# Shaping a nanobody against a bacterial toxin

The target, a bacterial toxin or one domain of it: MTGPEIEFEWDDAKSDACFEERGFDFEYAAQIFLGPVLQKPDDRKEYGEPRIRAAGLIEGIPFMVVYTVRGTCLRIISARKMHRKEWIKWQN

The starting binder, a nanobody: QLQLVESGGGLVQAGGSMRLSCAASGSISGYIYGWHRQAPGKQRELVAAIYGDLIRYDDSVKGRFTISRDNTKNTVYLQMNSLKVEDTAVYYCARKDSENLDYYYWGQGTQVTVSS

Modelled complex:
Amino acid sequence: MTGPEIEFEWDDAKSDACFEERGFDFEYAAQIFLGPVLQKPDDRKEYGEPRIRAAGLIEGIPFMVVYTVRGTCLRIISARKMHRKEWIKWQN
Amino acid sequence: QLQLVESGGGLVQAGGSMRLSCAASGSISGYIYGWHRQAPGKQRELVAAIYGDLIRYDDSVKGRFTISRDNTKNTVYLQMNSLKVEDTAVYYCARKDSENLDYYYWGQGTQVTVSS
């Protein structure tokens, strides 16, 4: 069996805010998942549901995407560019 | 079990073109598919990936390679134009595991050799 289909979702208002503030939206940030990603649990605080931090490159620029699994969907919670030092540390 | 079978590889002159095919044993819609390659003595590297309308290319192949799919034939393609000797490698079809996006299912690979 091949497992469930991948479906991305997000809060449209959060994605729009990200675009206005940072110059990219969550659809753009989802591109990291098309290539290699390094993932870690997001345990910085109690969220009521598991969150995952995923780091990957888009055109050589590192991005961090925080998401959670809801049913069969991958729900993107936030996205940002990573600082160079942060990206290097993430790979170790 | 998911099976991925690559075809279309072979010998081609530099500047030439070649199309690779990846036949999947099940539906490809809704999954992340890609082509990776491995040259002798090097690590396997991403060449191109597709998910729905999202497409990503490695910088070394942009403008020369095109990834596409045919959902009715459960087949992913890689059209390779303006081939260079440095494109010589074993090309692998890959699908990401939908439950663990760190992992891939791999095909057996097909050899592409670009002669000068």

The site includes the toxin's N-terminal loop, from Thr2 to Ile6, and the strand that follows with Glu7 and Phe8. Alongside lie a helix carrying Gln31, Phe33 and Leu34, the loop after it, and a strand carrying Leu57 and Ile58. The nanobody reaches this surface mainly through its three binding loops, CDR1, CDR2 and CDR3. Numbering is sequential along each chain, with no antibody scheme applied.

All the structures and binding effects here are model predictions, and experiments might show something different. Each trial makes one or more swaps in the parent, the best design so far.

## CDR1 and CDR2 around the toxin's Ile6 and Leu34

In the first trial, I32R in CDR1 and R56K in CDR2 are together predicted to decrease the binder's affinity sharply. The parent's Ile32 rests against the toxin's Ile6 and Phe33, while its Arg56 lies on Leu34 and hydrogen-bonds to the backbone of Gln31 and Leu57. The variant cannot be placed reliably on the toxin. A charge in a greasy spot is a plausible cause, as is lysine's shorter reach, but the two cannot be separated.

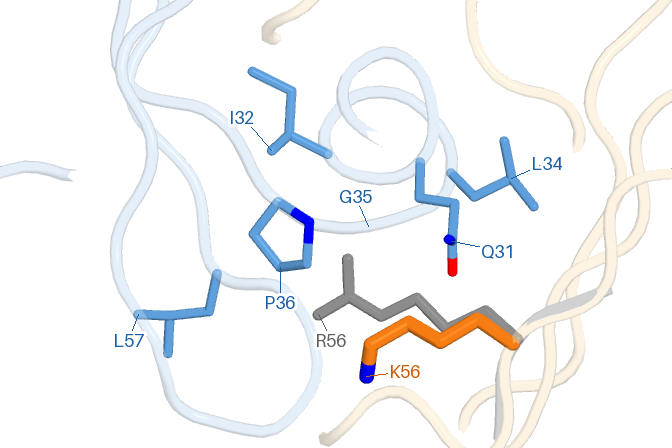
R56K, overlaid on the parent's pose near toxin Gln31, Leu34 and Leu57, with the old side chain gray, the new one orange and the toxin's residues blue. Here and below, any dashes link polar atoms that lie close in one sampled model; the text goes by what most predictions agree on, which may be fewer bonds.

If G30F is applied to CDR1, binding is expected to go down. The binder's Gly30 makes a backbone-to-backbone hydrogen bond with the toxin's Ile6. Phe30 keeps it and adds contact with Glu5, but the binder's Tyr51 loses touch with toxin Leu34. The added bulk may unsettle the neighboring fit.

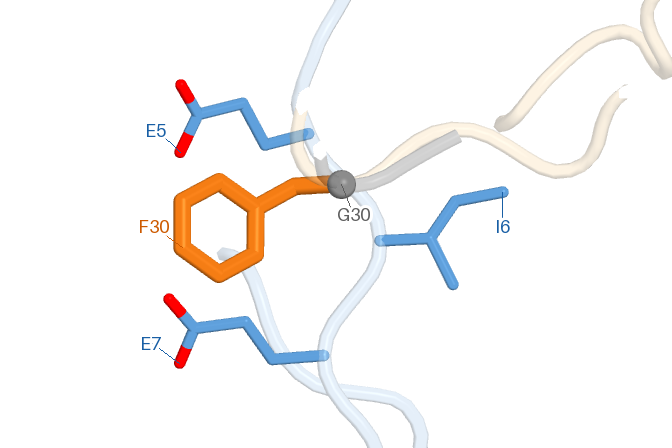
G30F beside the toxin's Glu5, Ile6 and Glu7.

Pairing I32V with R95Y in CDR3 makes predicted binding weaker. The smaller Val32 still meets the toxin's Ile6 but trades Phe33 for Leu34. Arg95 hydrogen-bonds to the backbone of toxin Thr2, whereas Tyr95 finds no lasting partner. New contacts elsewhere along the toxin's N-terminus apparently do not compensate.

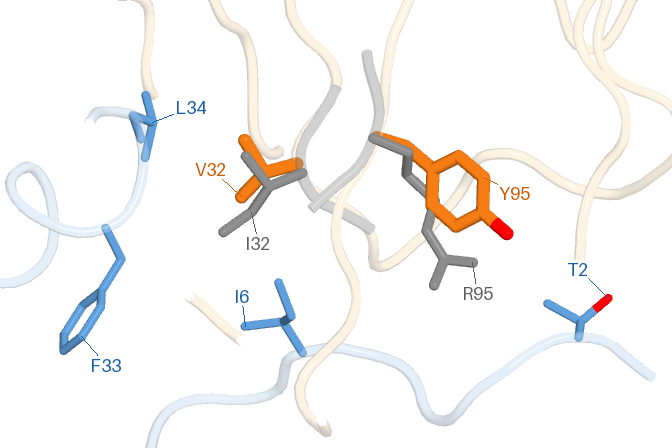
I32V and R95Y with the toxin's Thr2, Ile6, Phe33 and Leu34.

The I32S variant is computed to engage the toxin far less strongly than the parent does. No dependable bound structure emerges, but this swap stands alone, so position 32 is responsible. Small, polar serine probably cannot cover the toxin's Ile6 and Phe33 as isoleucine does.

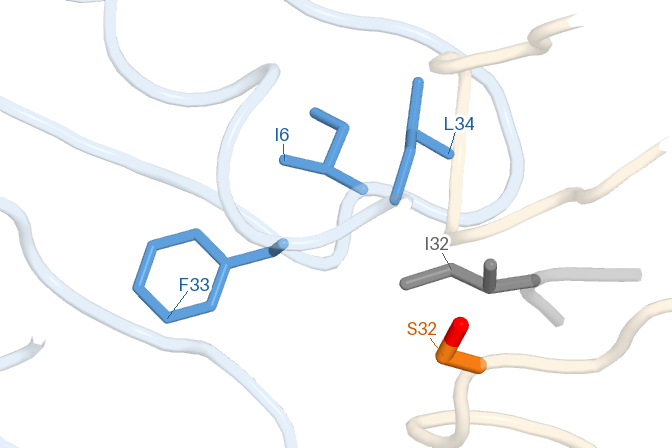
I32S near the toxin's Ile6, Phe33 and Leu34.

With Y51K in CDR2 and D102F in CDR3, the modelled complex weakens greatly. The parent's Tyr51 sits among the toxin's Ile6, Phe8 and Leu34 and hydrogen-bonds to the Ile6 backbone, while its Asp102 only grazes Val37 and Gln39. The variant's placement is uncertain. Lysine seems ill suited to that nonpolar patch, though Phe102 may share the blame.

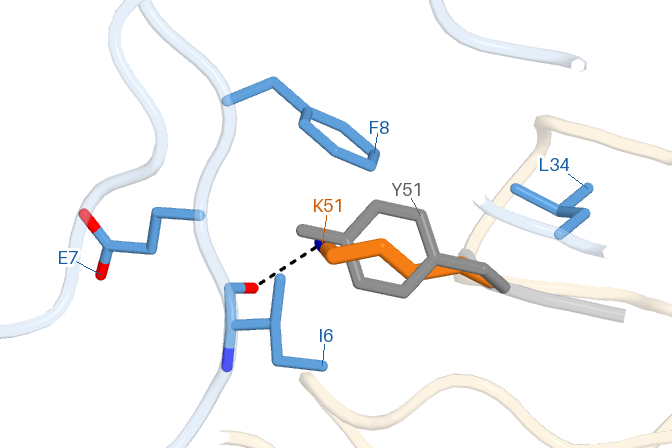
Y51K with the toxin's Ile6, Glu7, Phe8 and Leu34.

Combining Y51F and R56L in CDR2 with D97S and D102A in CDR3 steeply decreases predicted affinity. Phenylalanine lacks tyrosine's hydroxyl, and leucine cannot reproduce arginine's hydrogen bonds to the toxin backbone. Neither aspartate has much contact to lose, although they could influence the shape of CDR3. With four swaps and no trustworthy structure, the cause stays open.

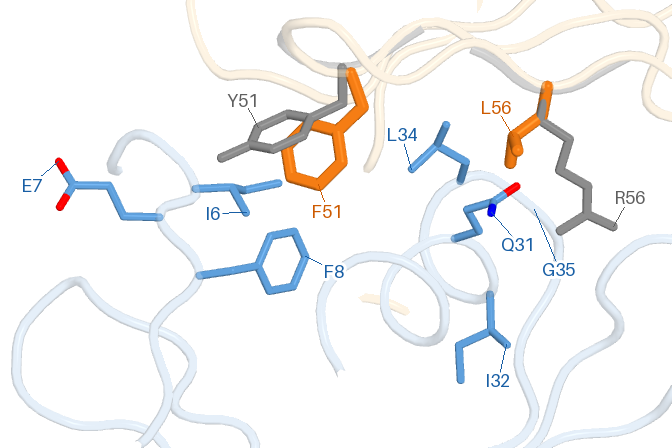
Y51F and R56L, overlaid on the parent's pose near toxin Ile6, Phe8, Gln31 and Leu34.

If Y51L and R56Y are applied together, computed binding goes down. Leu51 still touches the toxin's Ile6 and Phe8 but gives up Leu34 and the hydrogen bond to Ile6. Tyr56 stays on toxin Leu34 without arginine's hydrogen bonds. Both positions shed polar contacts without finding new partners, which may explain the drop.

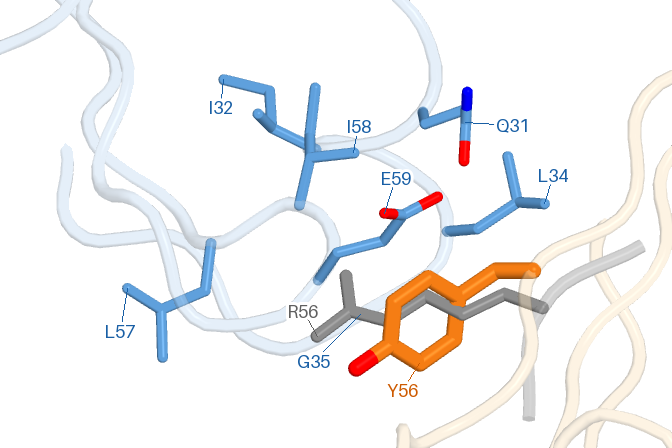
R56Y beside the toxin's Gln31, Leu34, Leu57 and Ile58.

R56L on its own makes predicted binding stronger. Leucine also forfeits the hydrogen bonds, but it nestles against the toxin's Gln31, Leu34 and Ile58, and the binder's framework Asp59 comes to touch toxin Glu59. A compact hydrophobic side chain seems to suit this spot, perhaps because it is easier than arginine to pull out of water. The same swap was part of the earlier four-swap loss, a reminder that a group can hide a useful member. This variant becomes the parent.

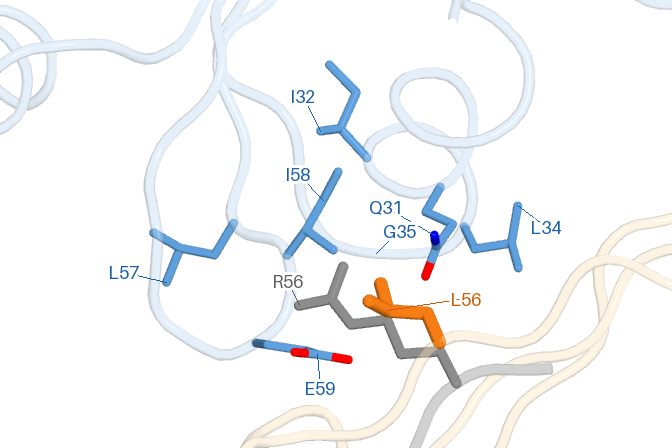
R56L beside the toxin's Gln31, Leu34, Ile58 and Glu59.

The variant with Y51I and R95H is predicted to engage the toxin much less strongly than the new parent. Its bound arrangement is unresolved. Isoleucine has neither Tyr51's ring nor a side-chain donor for the toxin's Ile6 backbone, and histidine may fall short of toxin Thr2, which Arg95 reaches. Either could matter.

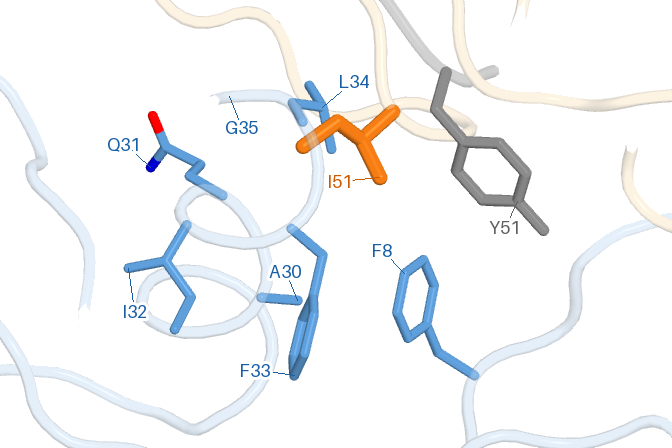
Y51I, overlaid on the parent's pose near toxin Phe8, Phe33 and Leu34.

With Y51H and its CDR2 neighbor G52R, the modelled complex strengthens. His51 preserves tyrosine's role, touching the toxin's Ile6, Phe8 and Leu34 and hydrogen-bonding to the Ile6 backbone. Where Gly52 has no steady partner, Arg52 forms salt bridges with toxin Glu5 and Glu7. That charge pairing is an attractive explanation, but neither swap is tested alone. Both are carried forward.

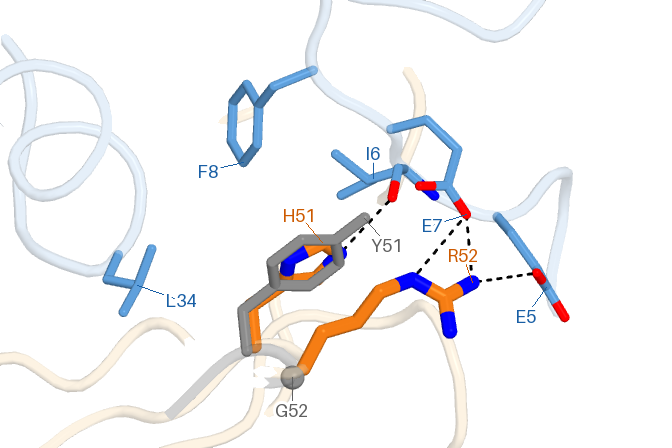
Y51H and G52R with the toxin's Glu5, Ile6, Glu7, Phe8 and Leu34.

## The rim of the site and CDR3

Within CDR2, the D53S swap leaves predicted affinity about where it was. Asp53 has no lasting contact with the toxin, and Ser53 merely brushes Glu27 on the toxin's helix. The position looks peripheral, and the parent stays as it is.

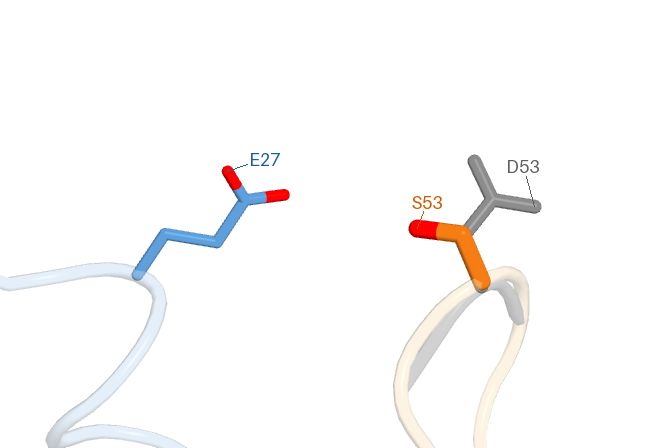
D53S near the toxin's Glu27.

If D53S is applied along with E99Y, D102Q and Y104E in CDR3, binding is expected to go up. Glu99 touches the toxin's Pro4, while Tyr99 spreads over both Gly3 and Pro4. Gln102 turns aspartate's glancing contact into a hydrogen bond with the backbone of toxin Val37. Ser53 again skims Glu27, and Glu104 gives up tyrosine's faint contact with toxin Gly35 and Pro36.

Their neighbors gain too: the binder's Ser98 meets toxin Gly3, its Asn100 backbone hydrogen-bonds to toxin Gln39, and its Tyr103 leans on toxin Leu34. CDR3 as a whole appears to sit more snugly. All four swaps enter the parent.

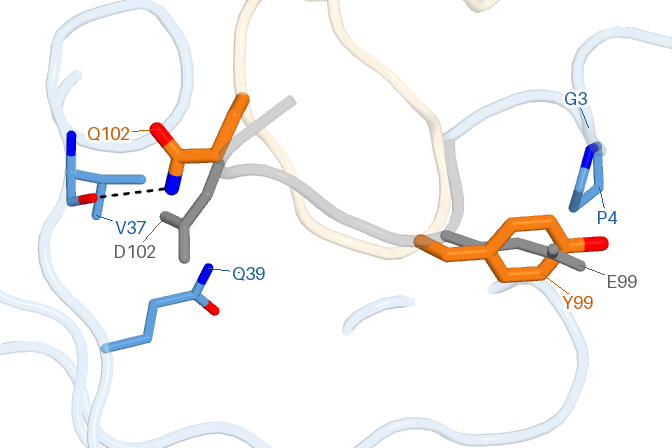
E99Y and D102Q with the toxin's Gly3, Pro4, Val37 and Gln39.

Together, I32M, L56I, R95M and L101S make computed binding far weaker. Met32 leaves the toxin's Ile6 for Phe8 and Phe33, and Ile56 leaves Ile58 for Gln31, though both stay on Leu34. In CDR3, Met95 loses arginine's hydrogen bonds to toxin Thr2, and Ser101 touches Val37 in place of leucine's hydrophobic partners, toxin Phe33 and Leu74. The binder's Ser98 also lets go of Gly3 and Pro4. A loosened CDR3 may be the cause, but no single swap can be blamed.

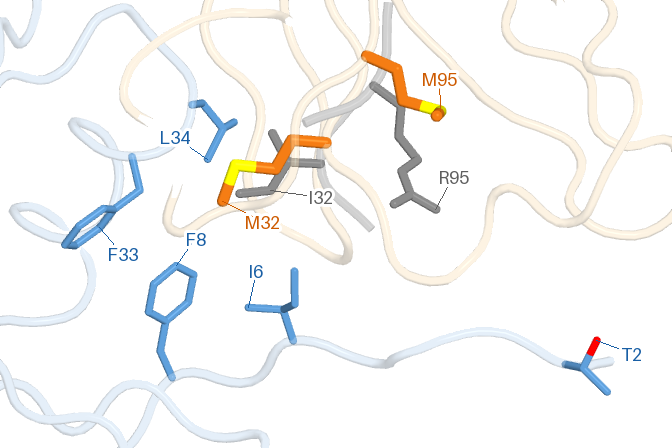
I32M and R95M with the toxin's Thr2, Ile6, Phe8, Phe33 and Leu34.

The variant with S53D and Y99E, which restores two starting residues, is predicted to engage the toxin less strongly than the parent. Neither acid holds a steady contact, so Tyr99's cover of toxin Gly3 and Pro4 is gone. Because position 53 made little difference alone, position 99 is the likelier cause. Aromatic rings often stack well on proline, which glutamate cannot imitate.

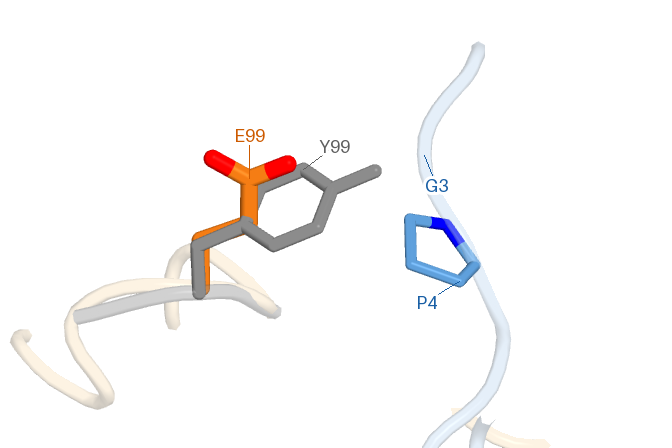
Y99E beside the toxin's Gly3 and Pro4.

## The hydrophobic patch and the toxin's N-terminal loop

With I32M and H51L, the modelled complex weakens. Met32 keeps isoleucine's partners, toxin Ile6 and Leu34, and adds Phe8 and Phe33. Leu51 again lacks both the contact with Leu34 and the hydrogen bond to Ile6. Those losses may outweigh the wider packing, or flexible methionine may carry a cost of its own. Touching more residues does not guarantee a better design.

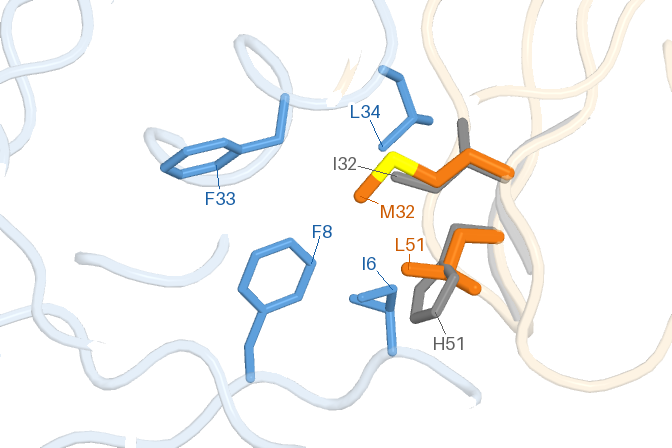
I32M and H51L with the toxin's Ile6, Phe8, Phe33 and Leu34.

Within CDR1, the Y31H swap hardly alters predicted affinity. Tyr31 lies against the toxin's Pro4 and Glu5 and hydrogen-bonds to the Gly3 backbone, whereas His31 only skims that stretch. The contacts do not explain why this costs so little. The parent keeps its tyrosine.

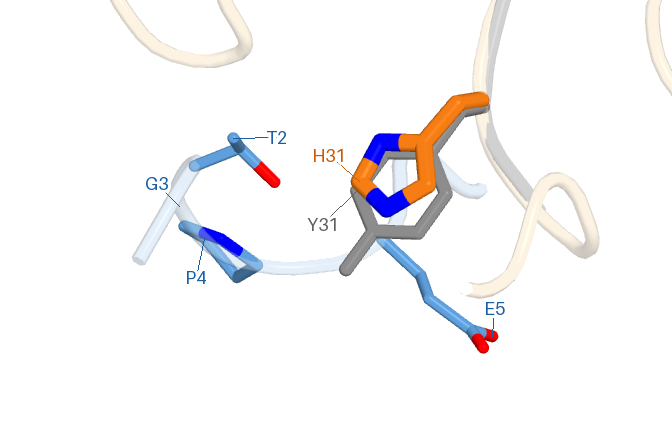
Y31H along the toxin's Thr2, Gly3, Pro4 and Glu5.

If H51G is applied, computed binding goes down. Removing the side chain removes the hydrogen bond to toxin Ile6 and the packing against Ile6 and Phe8, leaving only a faint touch on Leu34. The binder's Tyr103 also stops leaning on Leu34. This lone swap is the most direct evidence that His51 contributes, probably by filling the patch while satisfying a backbone group.

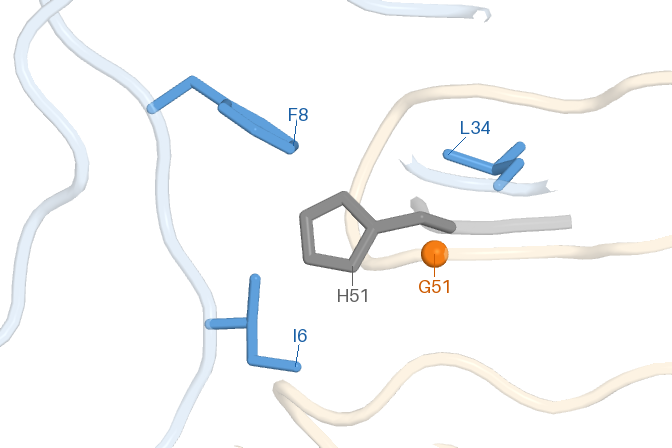
H51G with the toxin's Ile6, Phe8 and Leu34.

A49V in CDR2, joined by S98L, N100T and Q102W in CDR3, makes predicted binding much weaker. In the parent, Ala49 sits against toxin Leu34, while Ser98, the Asn100 backbone and Gln102 hydrogen-bond to toxin Pro4, Gln39 and Val37, respectively. Three of the swaps add bulk, so crowding is plausible, but there is no reliable structure to confirm it.

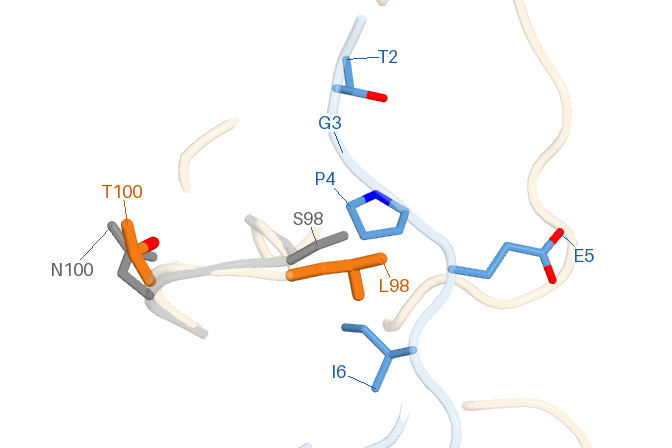
S98L and N100T, overlaid on the parent's pose along the toxin's Thr2 to Ile6.

The variant with Y31F, A49G, R52K and Y105D is expected to engage the toxin about as strongly as the parent. Phe31 lies on the toxin's Thr2, Pro4 and Glu5 without the hydrogen bond to Gly3, and Gly49 scarcely reaches Leu34. Lys52 keeps the salt bridge to toxin Glu7 but not Glu5, and Asp105 in CDR3 loses tyrosine's contact with Thr2. The binder's Leu54 picks up toxin Gln31, but the changes are mostly losses and do not account for the tie. The parent is retained.

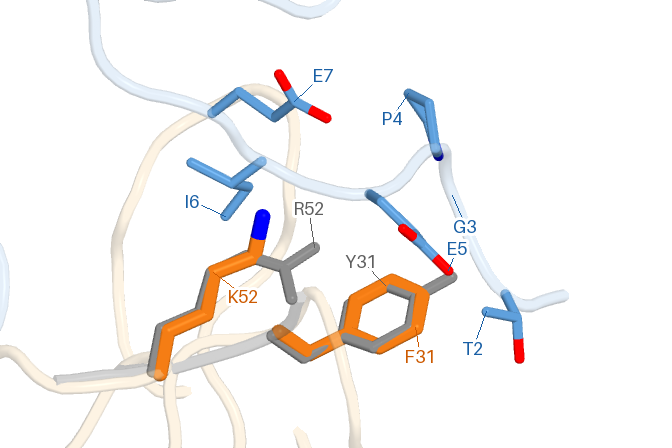
Y31F and R52K along the toxin's Thr2 to Glu7.

## What the toxin wants from a binder

The best design overall carries Y51H, G52R, D53S, R56L, E99Y, D102Q and Y104E, and is predicted to bind far better than the starting nanobody, with a confidently modelled interface.

Its sequence: QLQLVESGGGLVQAGGSMRLSCAASGSISGYIYGWHRQAPGKQRELVAAIHRSLILYDDSVKGRFTISRDNTKNTVYLQMNSLKVEDTAVYYCARKDSYNLQYEYWGQGTQVTVSS

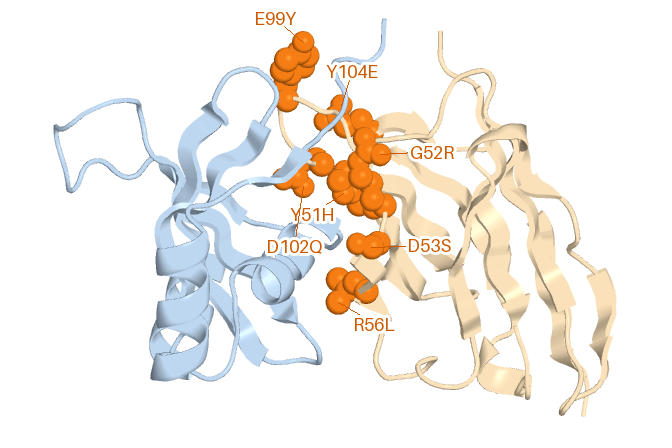
The whole final complex, with the toxin pale blue, the binder pale orange and the side chains that differ from the start shown as orange spheres.

The predictions favor a binder that covers the toxin's hydrophobic Ile6, Phe8 and Leu34 with well-fitted side chains. At binder position 32 that means isoleucine: serine is very costly, and no combination containing valine, methionine or arginine helps. Position 51 does best with a ring that can also donate a hydrogen bond to the toxin's Ile6 backbone, either histidine or tyrosine. At position 56, leucine is preferred to arginine and extends the nonpolar contact to toxin Ile58.

Around that center, the favored designs put a positive charge at position 52 near toxin Glu5 and Glu7, a tyrosine at 99 over Gly3 and Pro4, and a glutamine at 102 beside the Val37 backbone. They also keep the binder's Arg95 and Ser98 on the toxin's N-terminal loop and its Leu101 against Phe33 and Leu74. The evidence for these comes from grouped swaps, so each is less certain individually. Binder positions 31 and 53 tolerate the alternatives tried.

The predictions argue against putting charged or very small side chains at positions 32 and 51, giving up the hydrogen-bonding ring at 51 for a purely greasy residue, or adding bulk at several close-fitting positions at once.